# Nanobody variants against a Bacteroidota four helix bundle protein

The target was a four helix bundle protein from Bacteroidota: MEFLREKTVNFSLRIIKLTHFLNKKNEYILSKQILRSATSIGANLAESKYAESKADLIHKYHISLKEANETDYWLELIYKAEYISEKQYKSLIKDHHEIRKILVTSLIKMKKLRNQKSYS

The starting nanobody, numbered sequentially like the target, was: QVQLVESGGGLVQAGGSLRLSCAASGFTSGYSAMAWFRRAPGKEREFVAYIIEISGEIEYTDSVKGRFTISRDHAKNTVSLQMNSLRPEDTAVYYCAKLRVTGENDTTYWGQGTRVTVSA

Folding the sequences together gives this model.
Amino acid sequence: MEFLREKTVNFSLRIIKLTHFLNKKNEYILSKQILRSATSIGANLAESKYAESKADLIHKYHISLKEANETDYWLELIYKAEYISEKQYKSLIKDHHEIRKILVTSLIKMKKLRNQKSYS
Amino acid sequence: QVQLVESGGGLVQAGGSLRLSCAASGFTSGYSAMAWFRRAPGKEREFVAYIIEISGEIEYTDSVKGRFTISRDHAKNTVSLQMNSLRPEDTAVYYCAKLRVTGENDTTYWGQGTRVTVSA
């Protein structure tokens, strides 16, 4: 939790810097979209700290994962529209990919795949 | 619709080896883990191993640690279970499973199983 929270804060700060960079190039629409989705990853995880049940915790992580998937799309569009270099894109996607790995891994573990006994 | 097809089962002497393979087909959205479960005669199905696709994280049940190795071939969309130092108690039908993490409605898909018999 603390490790993941730190990573999402750092990524959000990098995205904030990206939005300032995009605004200097008169790009305001994709900038606004990625800012919302990227910062929502961490915001939903901050809410999960106070989850009232395992189901609520899992739900907050799912919301964060949905926002992460949306952020991936906006980042790809920003790169494909040639607002950032390949080097900039690869650096950002590396940080983003790490967050997605942790989110997915945490979700799978919380669902206790190990303890499934049903046969269907 | 996801289909999982196991192969590689058979009869082997104690101390021997087998390699099981599971081919996955069909569309899946979201993130997943691939797993092996087994069902010994007269017993409930039990967890053997999983591999989480995005992180590569692996876990084994205690009784197979050091003897079994799970691996994944991303290009062929297959998961394998290398079983070494086989014991009679490893006799079971082995099932491939895929847990799909999509947010609201998670699903576990099961193969039909492949039989492994370890003779003394």
């Amino acid at each position: 939790m603390e490790f993941l929270r730190e990573k999402t804060v750092n990524f959000s700060l990098r995205i904030i810097k990206l939005t300032h960079f995009l605004n200097k190039k008169n790009e305001y629409i994709l900038s606004k979209q990625i800012l919302r989705s990227a910062t929502s990853i961490g915001a939903n995880l901050a809410e999960s700290k106070y989850a009232e049940s395992k189901a609520d915790l899992i739900h907050k992580y799912h919301i964060s994962l949905k926002e992460a998937n949306e952020t991936d799309y906006w980042l790809e569009l920003i790169y494909k529209a040639e607002y950032i270099s390949e080097k900039q894109y690869k650096s950002l996607i590396k940080d983003h990919h790490e967050i997605r790995k942790i989110l997915v891994t945490s979700l799978i573990k919380m669902k206790k795949l190990r303890n499934q006994k049903s046969y269907s | 619709q996801v289909q999982l097809v196991e192969s590689g089962g058979g009869l082997v002497q104690a101390g021997g080896s087998l390699r099981l393979s599971c081919a996955a087909s069909g569309f899946t959205s979201g993130y997943s883990a691939m797993a092996w479960f087994r069902r010994a005669p007269g017993k409930e199905r039990e967890f053997v191993a999983y591999i989480i696709e995005i992180s590569g994280e692996i876990e084994y049940t205690d009784s197979v640690k050091g003897r079994f190795t799970i691996s994944r071939d991303h290009a062929k969309n297959t998961v394998s279970l290398q079983m070494n130092s086989l014991r009679p108690e490893d006799t079971a039908v082995y099932y491939c499973a895929k847990l799909r993490v999509t947010g609201e409605n998670d699903t576990t898909y099961w193969g039909q199983g492949t039989r492994v018999t370890v003779s003394a």

Every structure and outcome described here was computed, and none came from a binding measurement.

## The CDR loops along the target's C-terminal helix

Round 1 combined Y31K, I52L and S55G in the binder. Tyr31 in CDR1 had packed against the target's Leu65 and Val104 and hydrogen-bonded to its Asn69. In CDR2, Ile52 had rested on target Thr105 and Ile108, while Ser55 had met target Lys101 and hydrogen-bonded to Thr105. Together the substitutions were predicted to weaken binding. No reliable pose emerged, and no single change could be blamed.

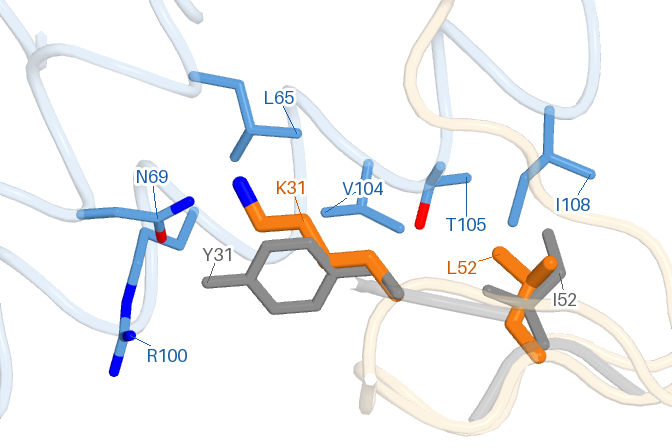
Y31K and I52L are overlaid on the earlier pose near target Leu65, Asn69, Val104 and Ile108, with old side chains gray, new ones orange and target residues blue. Dashes in these pictures mark polar contacts in a single prediction; some don't hold up in repeat predictions, and the text doesn't count them.

Round 2 tried S55E, V101F and D106W. Besides Ser55, this replaced two CDR3 residues: Val101, which lay against target Leu107 and Ile108, and Asp106, which formed a salt bridge with target Lys111. Predicted binding diminished, and the binder could not be placed with confidence. All three replacements were larger, so crowding was one possible cause.

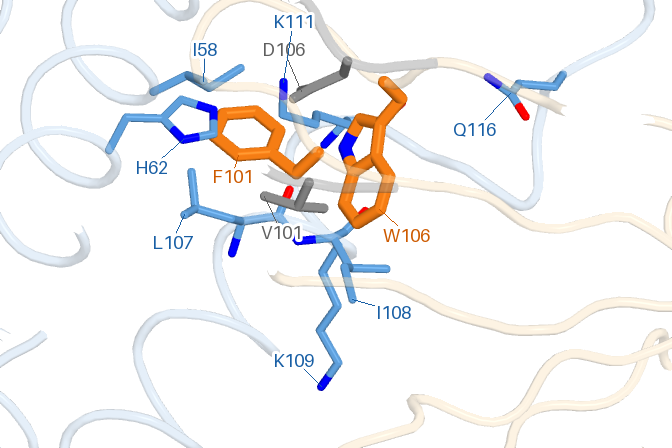
D106W and V101F are overlaid on the earlier pose near target Leu107, Ile108 and Lys111.

In round 3, I54Q replaced a CDR2 isoleucine that touched target Lys101 and Val104. Predicted binding was about unchanged, and the starting design remained the current lead. The binder adopted a different pose in which Gln54 had no steady partner, suggesting that the isoleucine's contacts were dispensable.

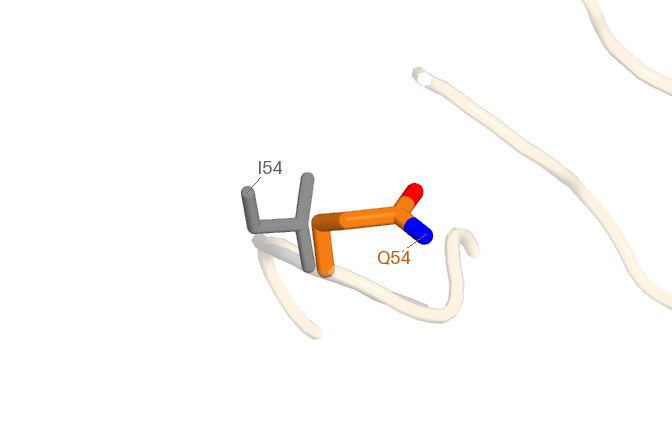
I54Q is shown with the old binder laid onto the new pose.

Round 4 made L99P in CDR3, where leucine had packed against target Ile108 and Leu113. This was predicted to weaken binding greatly, and it gave no dependable pose. Proline restricts the backbone and lacks an amide hydrogen, so it may have distorted the loop as well as removing hydrophobic contact.

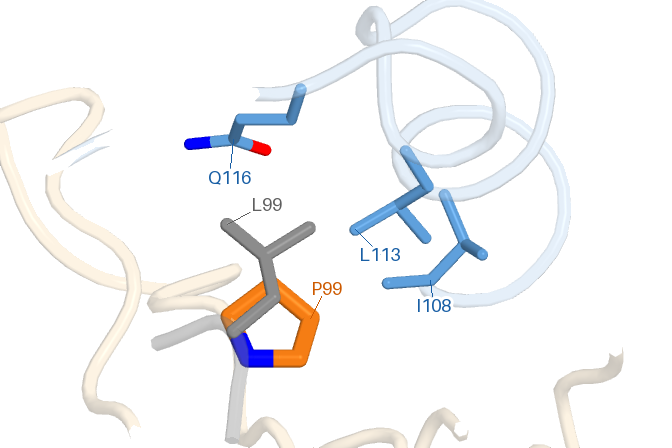
L99P is shown with target Ile108, Leu113 and Gln116.

Round 5 tested I52L alone, at the binder's contact with target Thr105 and Ile108. Modelled binding weakened, and the pose was uncertain. Leucine matches isoleucine in size but branches farther from the backbone, so this patch probably depended on shape as well as hydrophobicity.

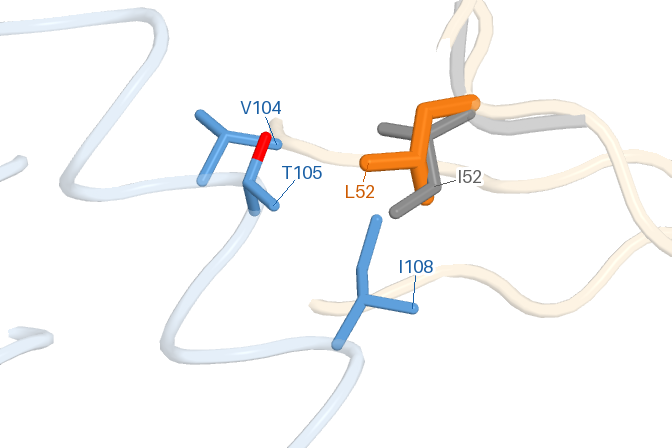
I52L is overlaid on the earlier pose beside target Val104, Thr105 and Ile108.

## CDR3 near target Lys111 and His62

Round 6 introduced D106S, replacing the aspartate that paired with target Lys111. The substitution was predicted to strengthen binding greatly, and the variant became the current lead. Ser106 still touched Lys111, binder Leu99 now reached it too, and binder Thr102 gained a backbone hydrogen bond to target His62. Some contacts were lost, including binder Ser55's hydrogen bond to target Thr105 and binder Val101's contact with target Ile108. A salt bridge does not always repay the cost of stripping water from its charges, and a small neutral residue may have let CDR3 settle more comfortably.

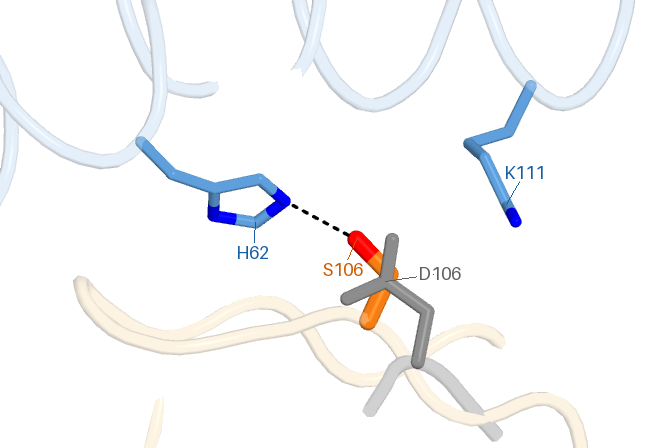
D106S is shown with target His62 and Lys111.

In round 7, L99Y put an aromatic ring where the current lead's leucine met target Ile108 and Lys111. Binding was predicted to diminish. Tyr99 lay against target Leu113 and Gln116 instead, while binder Tyr31 gained packing with target Asn69 and binder Val101 regained target Ile108. The ring probably fitted poorly in the space leucine had filled.

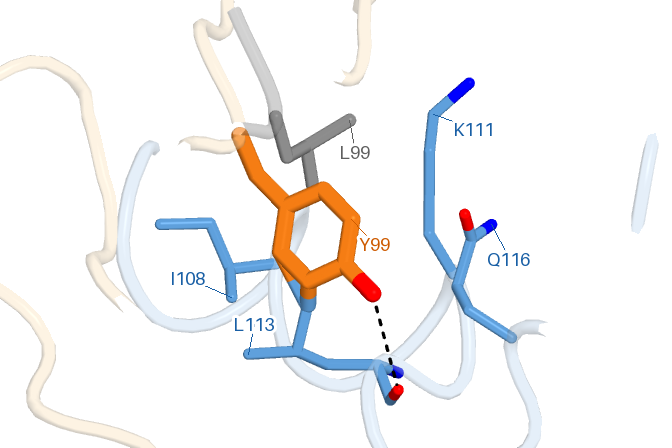
L99Y is shown among target Ile108, Lys111, Leu113 and Gln116.

Round 8 made N105T at a CDR3 position that only grazed target His62. Predicted binding stayed much the same, and the substitution was not kept. Threonine brushed His62 just as lightly, consistent with neither side chain contributing much directly.

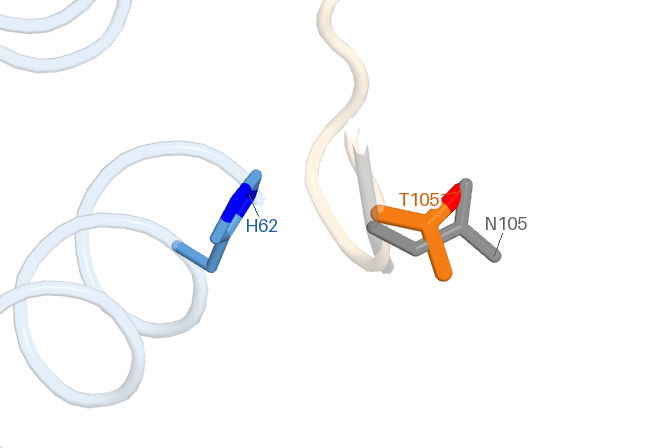
N105T is shown beside target His62.

## CDR1 near target Arg100

Round 9 tested Y31D. In the current lead, Tyr31 packed against target Leu65, Arg100 and Val104 and hydrogen-bonded to Asn69 and Arg100. The change was predicted to boost binding and was carried forward alongside D106S. Asp31 kept the Val104 contact and formed a salt bridge with Arg100. Pairing a carboxylate with this arginine apparently outweighed the ring's broader contacts.

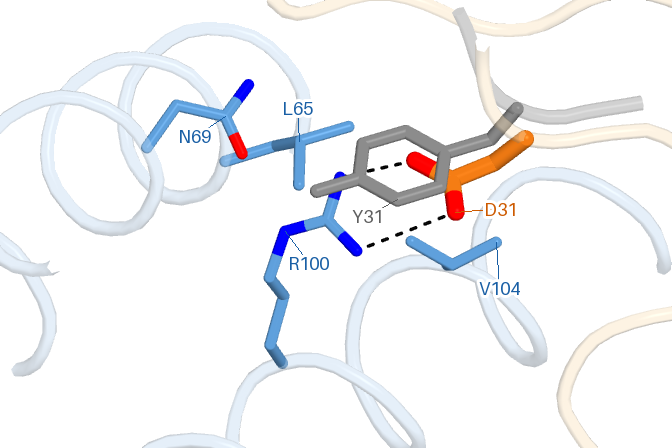
Y31D is shown with target Leu65, Asn69, Arg100 and Val104.

## The flanks of CDR3

Round 10 made S106Q, lengthening a serine that touched and hydrogen-bonded to target Lys111. Predicted binding weakened sharply. Gln106 contacted target His62 and Lys111 and hydrogen-bonded to the backbone of Leu107, but binder Leu99 lost its hold on Lys111. Since serine outperformed both aspartate and glutamine, this position seemed to need a small side chain more than extra contacts.

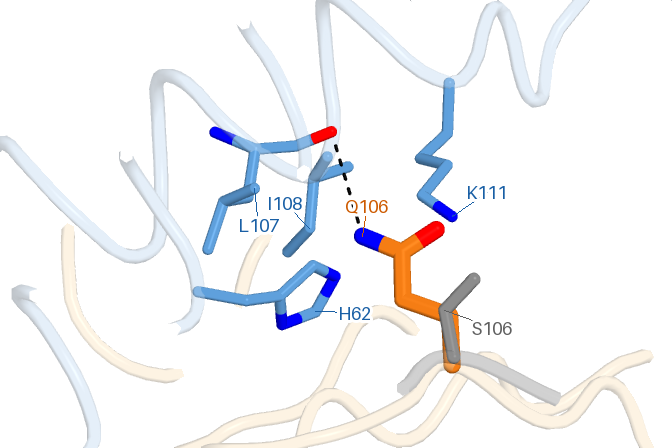
S106Q is shown with target His62, Leu107, Ile108 and Lys111.

With L99G, round 11 removed the side chain that lay against target Ile108, Lys111 and Leu113. This was predicted to diminish binding severely, and no trustworthy pose was found. Glycine probably left a gap and loosened the loop. Taken with proline and tyrosine, it pointed to a need for a medium-sized aliphatic residue.

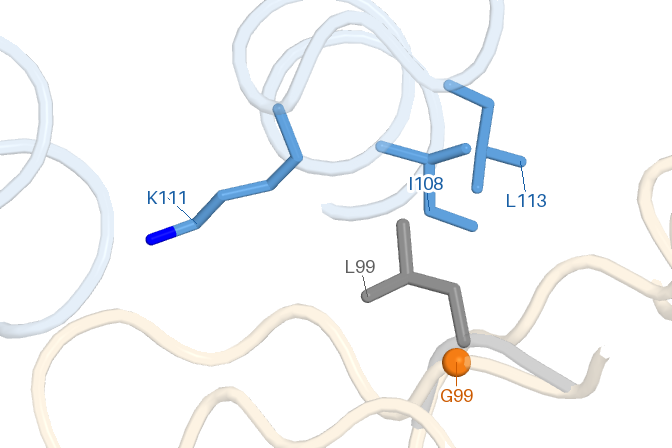
L99G is overlaid on the earlier pose near target Ile108, Lys111 and Leu113.

Round 12 tried T108R, replacing a binder threonine that hydrogen-bonded to target Gln116. The prediction was for weaker binding. Arg108 only skimmed target Lys111, Lys112 and Gln116. In the binder's framework, Phe37 lost contact with target Leu113, and Glu44 lost its salt bridge to target Lys117. The missing hydrogen bond and a positive charge near the lysines may both have contributed.

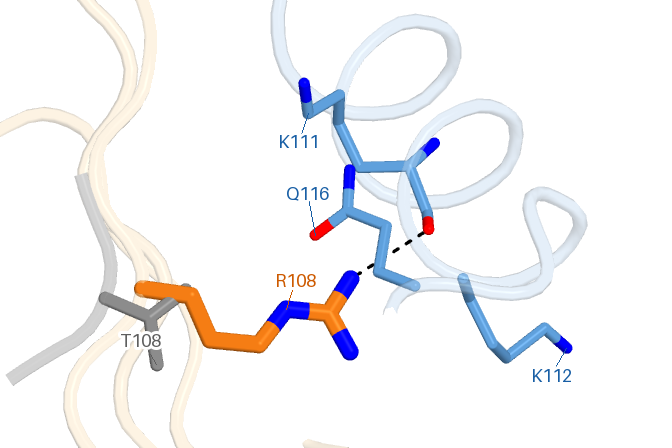
T108R is shown with target Lys111, Lys112 and Gln116.

Round 13 made T108V, exchanging that same partner of target Gln116 for a nonpolar residue of similar shape. Binding was predicted to weaken greatly, and the binder's placement became uncertain. Valine has a methyl where threonine has a hydroxyl, so the hydroxyl was probably what mattered.

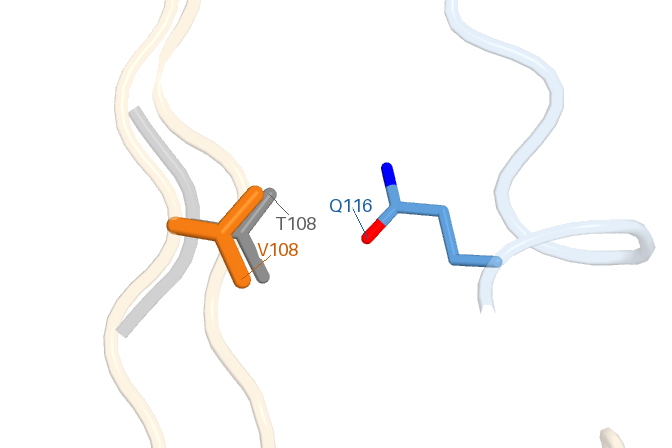
T108V is overlaid on the earlier pose beside target Gln116.

## Lighter contacts around the loops

Round 14 combined A33H, S55N and G103D. Binder Ala33 had packed against target Ile108, Ser55 now barely reached target Lys101 and Thr105, and Gly103 lay loosely beside the target helix from His62 to Asn69. The set was predicted to diminish binding greatly. In a shifted pose, His33 still met Ile108, Asn55 touched Lys101, and Asp103 made a backbone hydrogen bond with target Lys111. Binder Phe37 and Leu99 both lost target Leu113, and binder Glu44 parted from target Lys117. Added bulk may have displaced the binder, though no substitution was isolated as the cause.

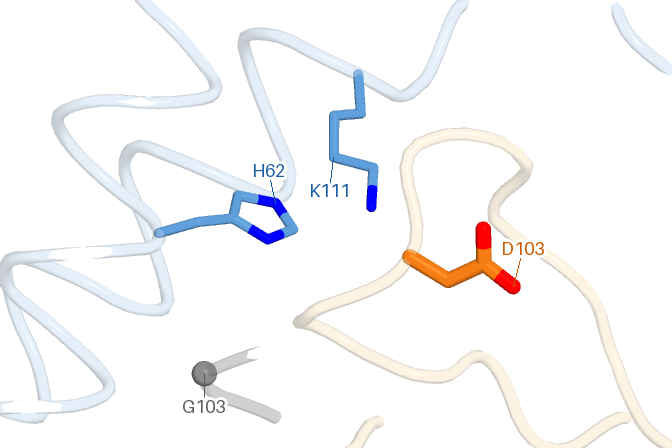
G103D is shown near target His62 and Lys111, with the old binder laid onto the new pose.

Round 15 combined S32T, E57D and N105G. Binder Ser32 had grazed target Ile108, Glu57 had formed a salt bridge with target Lys109, and Asn105 had brushed target His62. The set was predicted to strengthen binding, and all three substitutions entered the current lead. Thr32 and Gly105 kept the same faint contacts, while Asp57 lost the salt bridge and only skimmed target Thr105.

These local contacts did not explain the gain, but the framework contacts also changed. Binder Phe37 traded target Leu113 for Lys112 and Asn115, and binder Arg45 hydrogen-bonded to the backbone of Asn115. Binder Glu44 lost its salt bridge to target Lys117, and binder Phe47 left target Arg114.

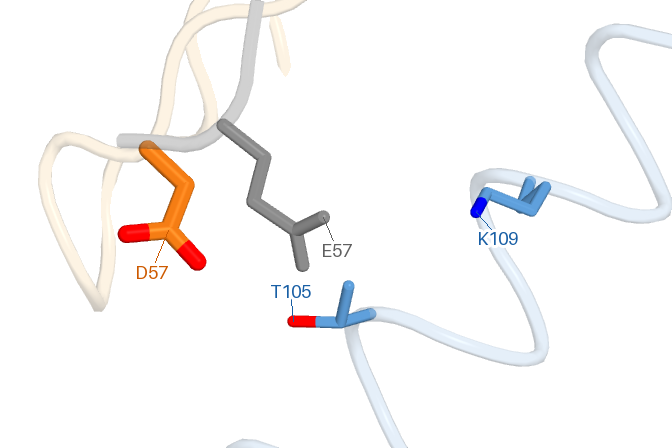
E57D is shown with target Thr105 and Lys109.

Round 16 made G105N, restoring asparagine where glycine lightly touched target His62. This reversal was predicted to weaken binding greatly. Asn105 touched His62 just as faintly, but the pose shifted and the new contacts of binder Phe37 and Arg45 disappeared. Gly105 therefore mattered, at least alongside Thr32 and Asp57. Glycine may have allowed a backbone conformation difficult for other residues, which would also fit the earlier tie between asparagine and threonine.

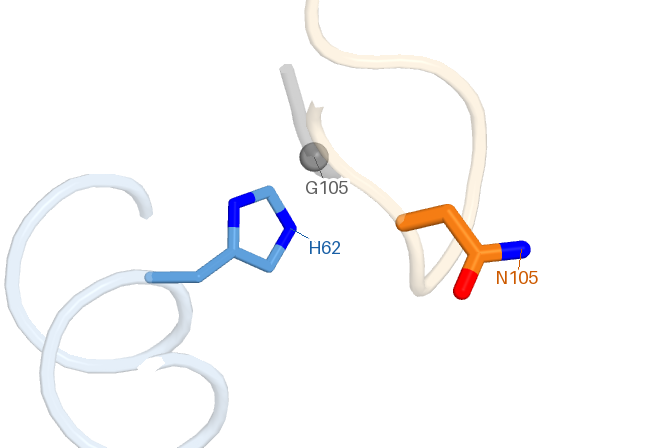
G105N is shown beside target His62.

## The whole interface

The best design came from round 15 and carried Y31D, S32T, E57D, N105G and D106S. It had a confidently modelled interface and was predicted to bind far more strongly than the start.

Its sequence was: QVQLVESGGGLVQAGGSLRLSCAASGFTSGDTAMAWFRRAPGKEREFVAYIIEISGDIEYTDSVKGRFTISRDHAKNTVSLQMNSLRPEDTAVYYCAKLRVTGEGSTTYWGQGTRVTVSA

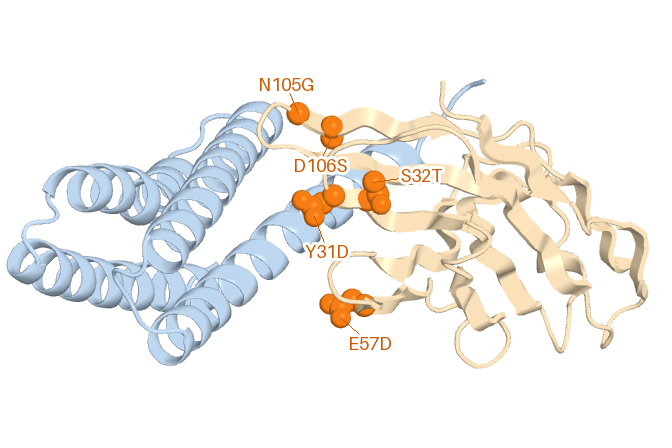
The final complex is shown with the target pale blue, the binder pale orange and the side chains that differ from the start as orange spheres.

The predictions favored a binder that laid well-fitted hydrophobic side chains along the target's C-terminal helix. In the final model, Ile52 met target Thr105 and Ile108, Val101 met target Leu107 and Ile108, and Leu99 lay against target Lys112. The framework's Phe37, Arg45 and Phe47 extended the interface toward the helix end, although they were never varied.

Around this core, the predictions favored an acidic residue at binder position 31 facing target Arg100, a small neutral serine at 106 beside target Lys111, and glycine at 105. They also favored a hydroxyl at binder position 108, which bonded to target Asn115 in the final model. They disfavored altered branching at 52, proline, glycine or tyrosine at 99, larger residues at 106, and valine or arginine at 108.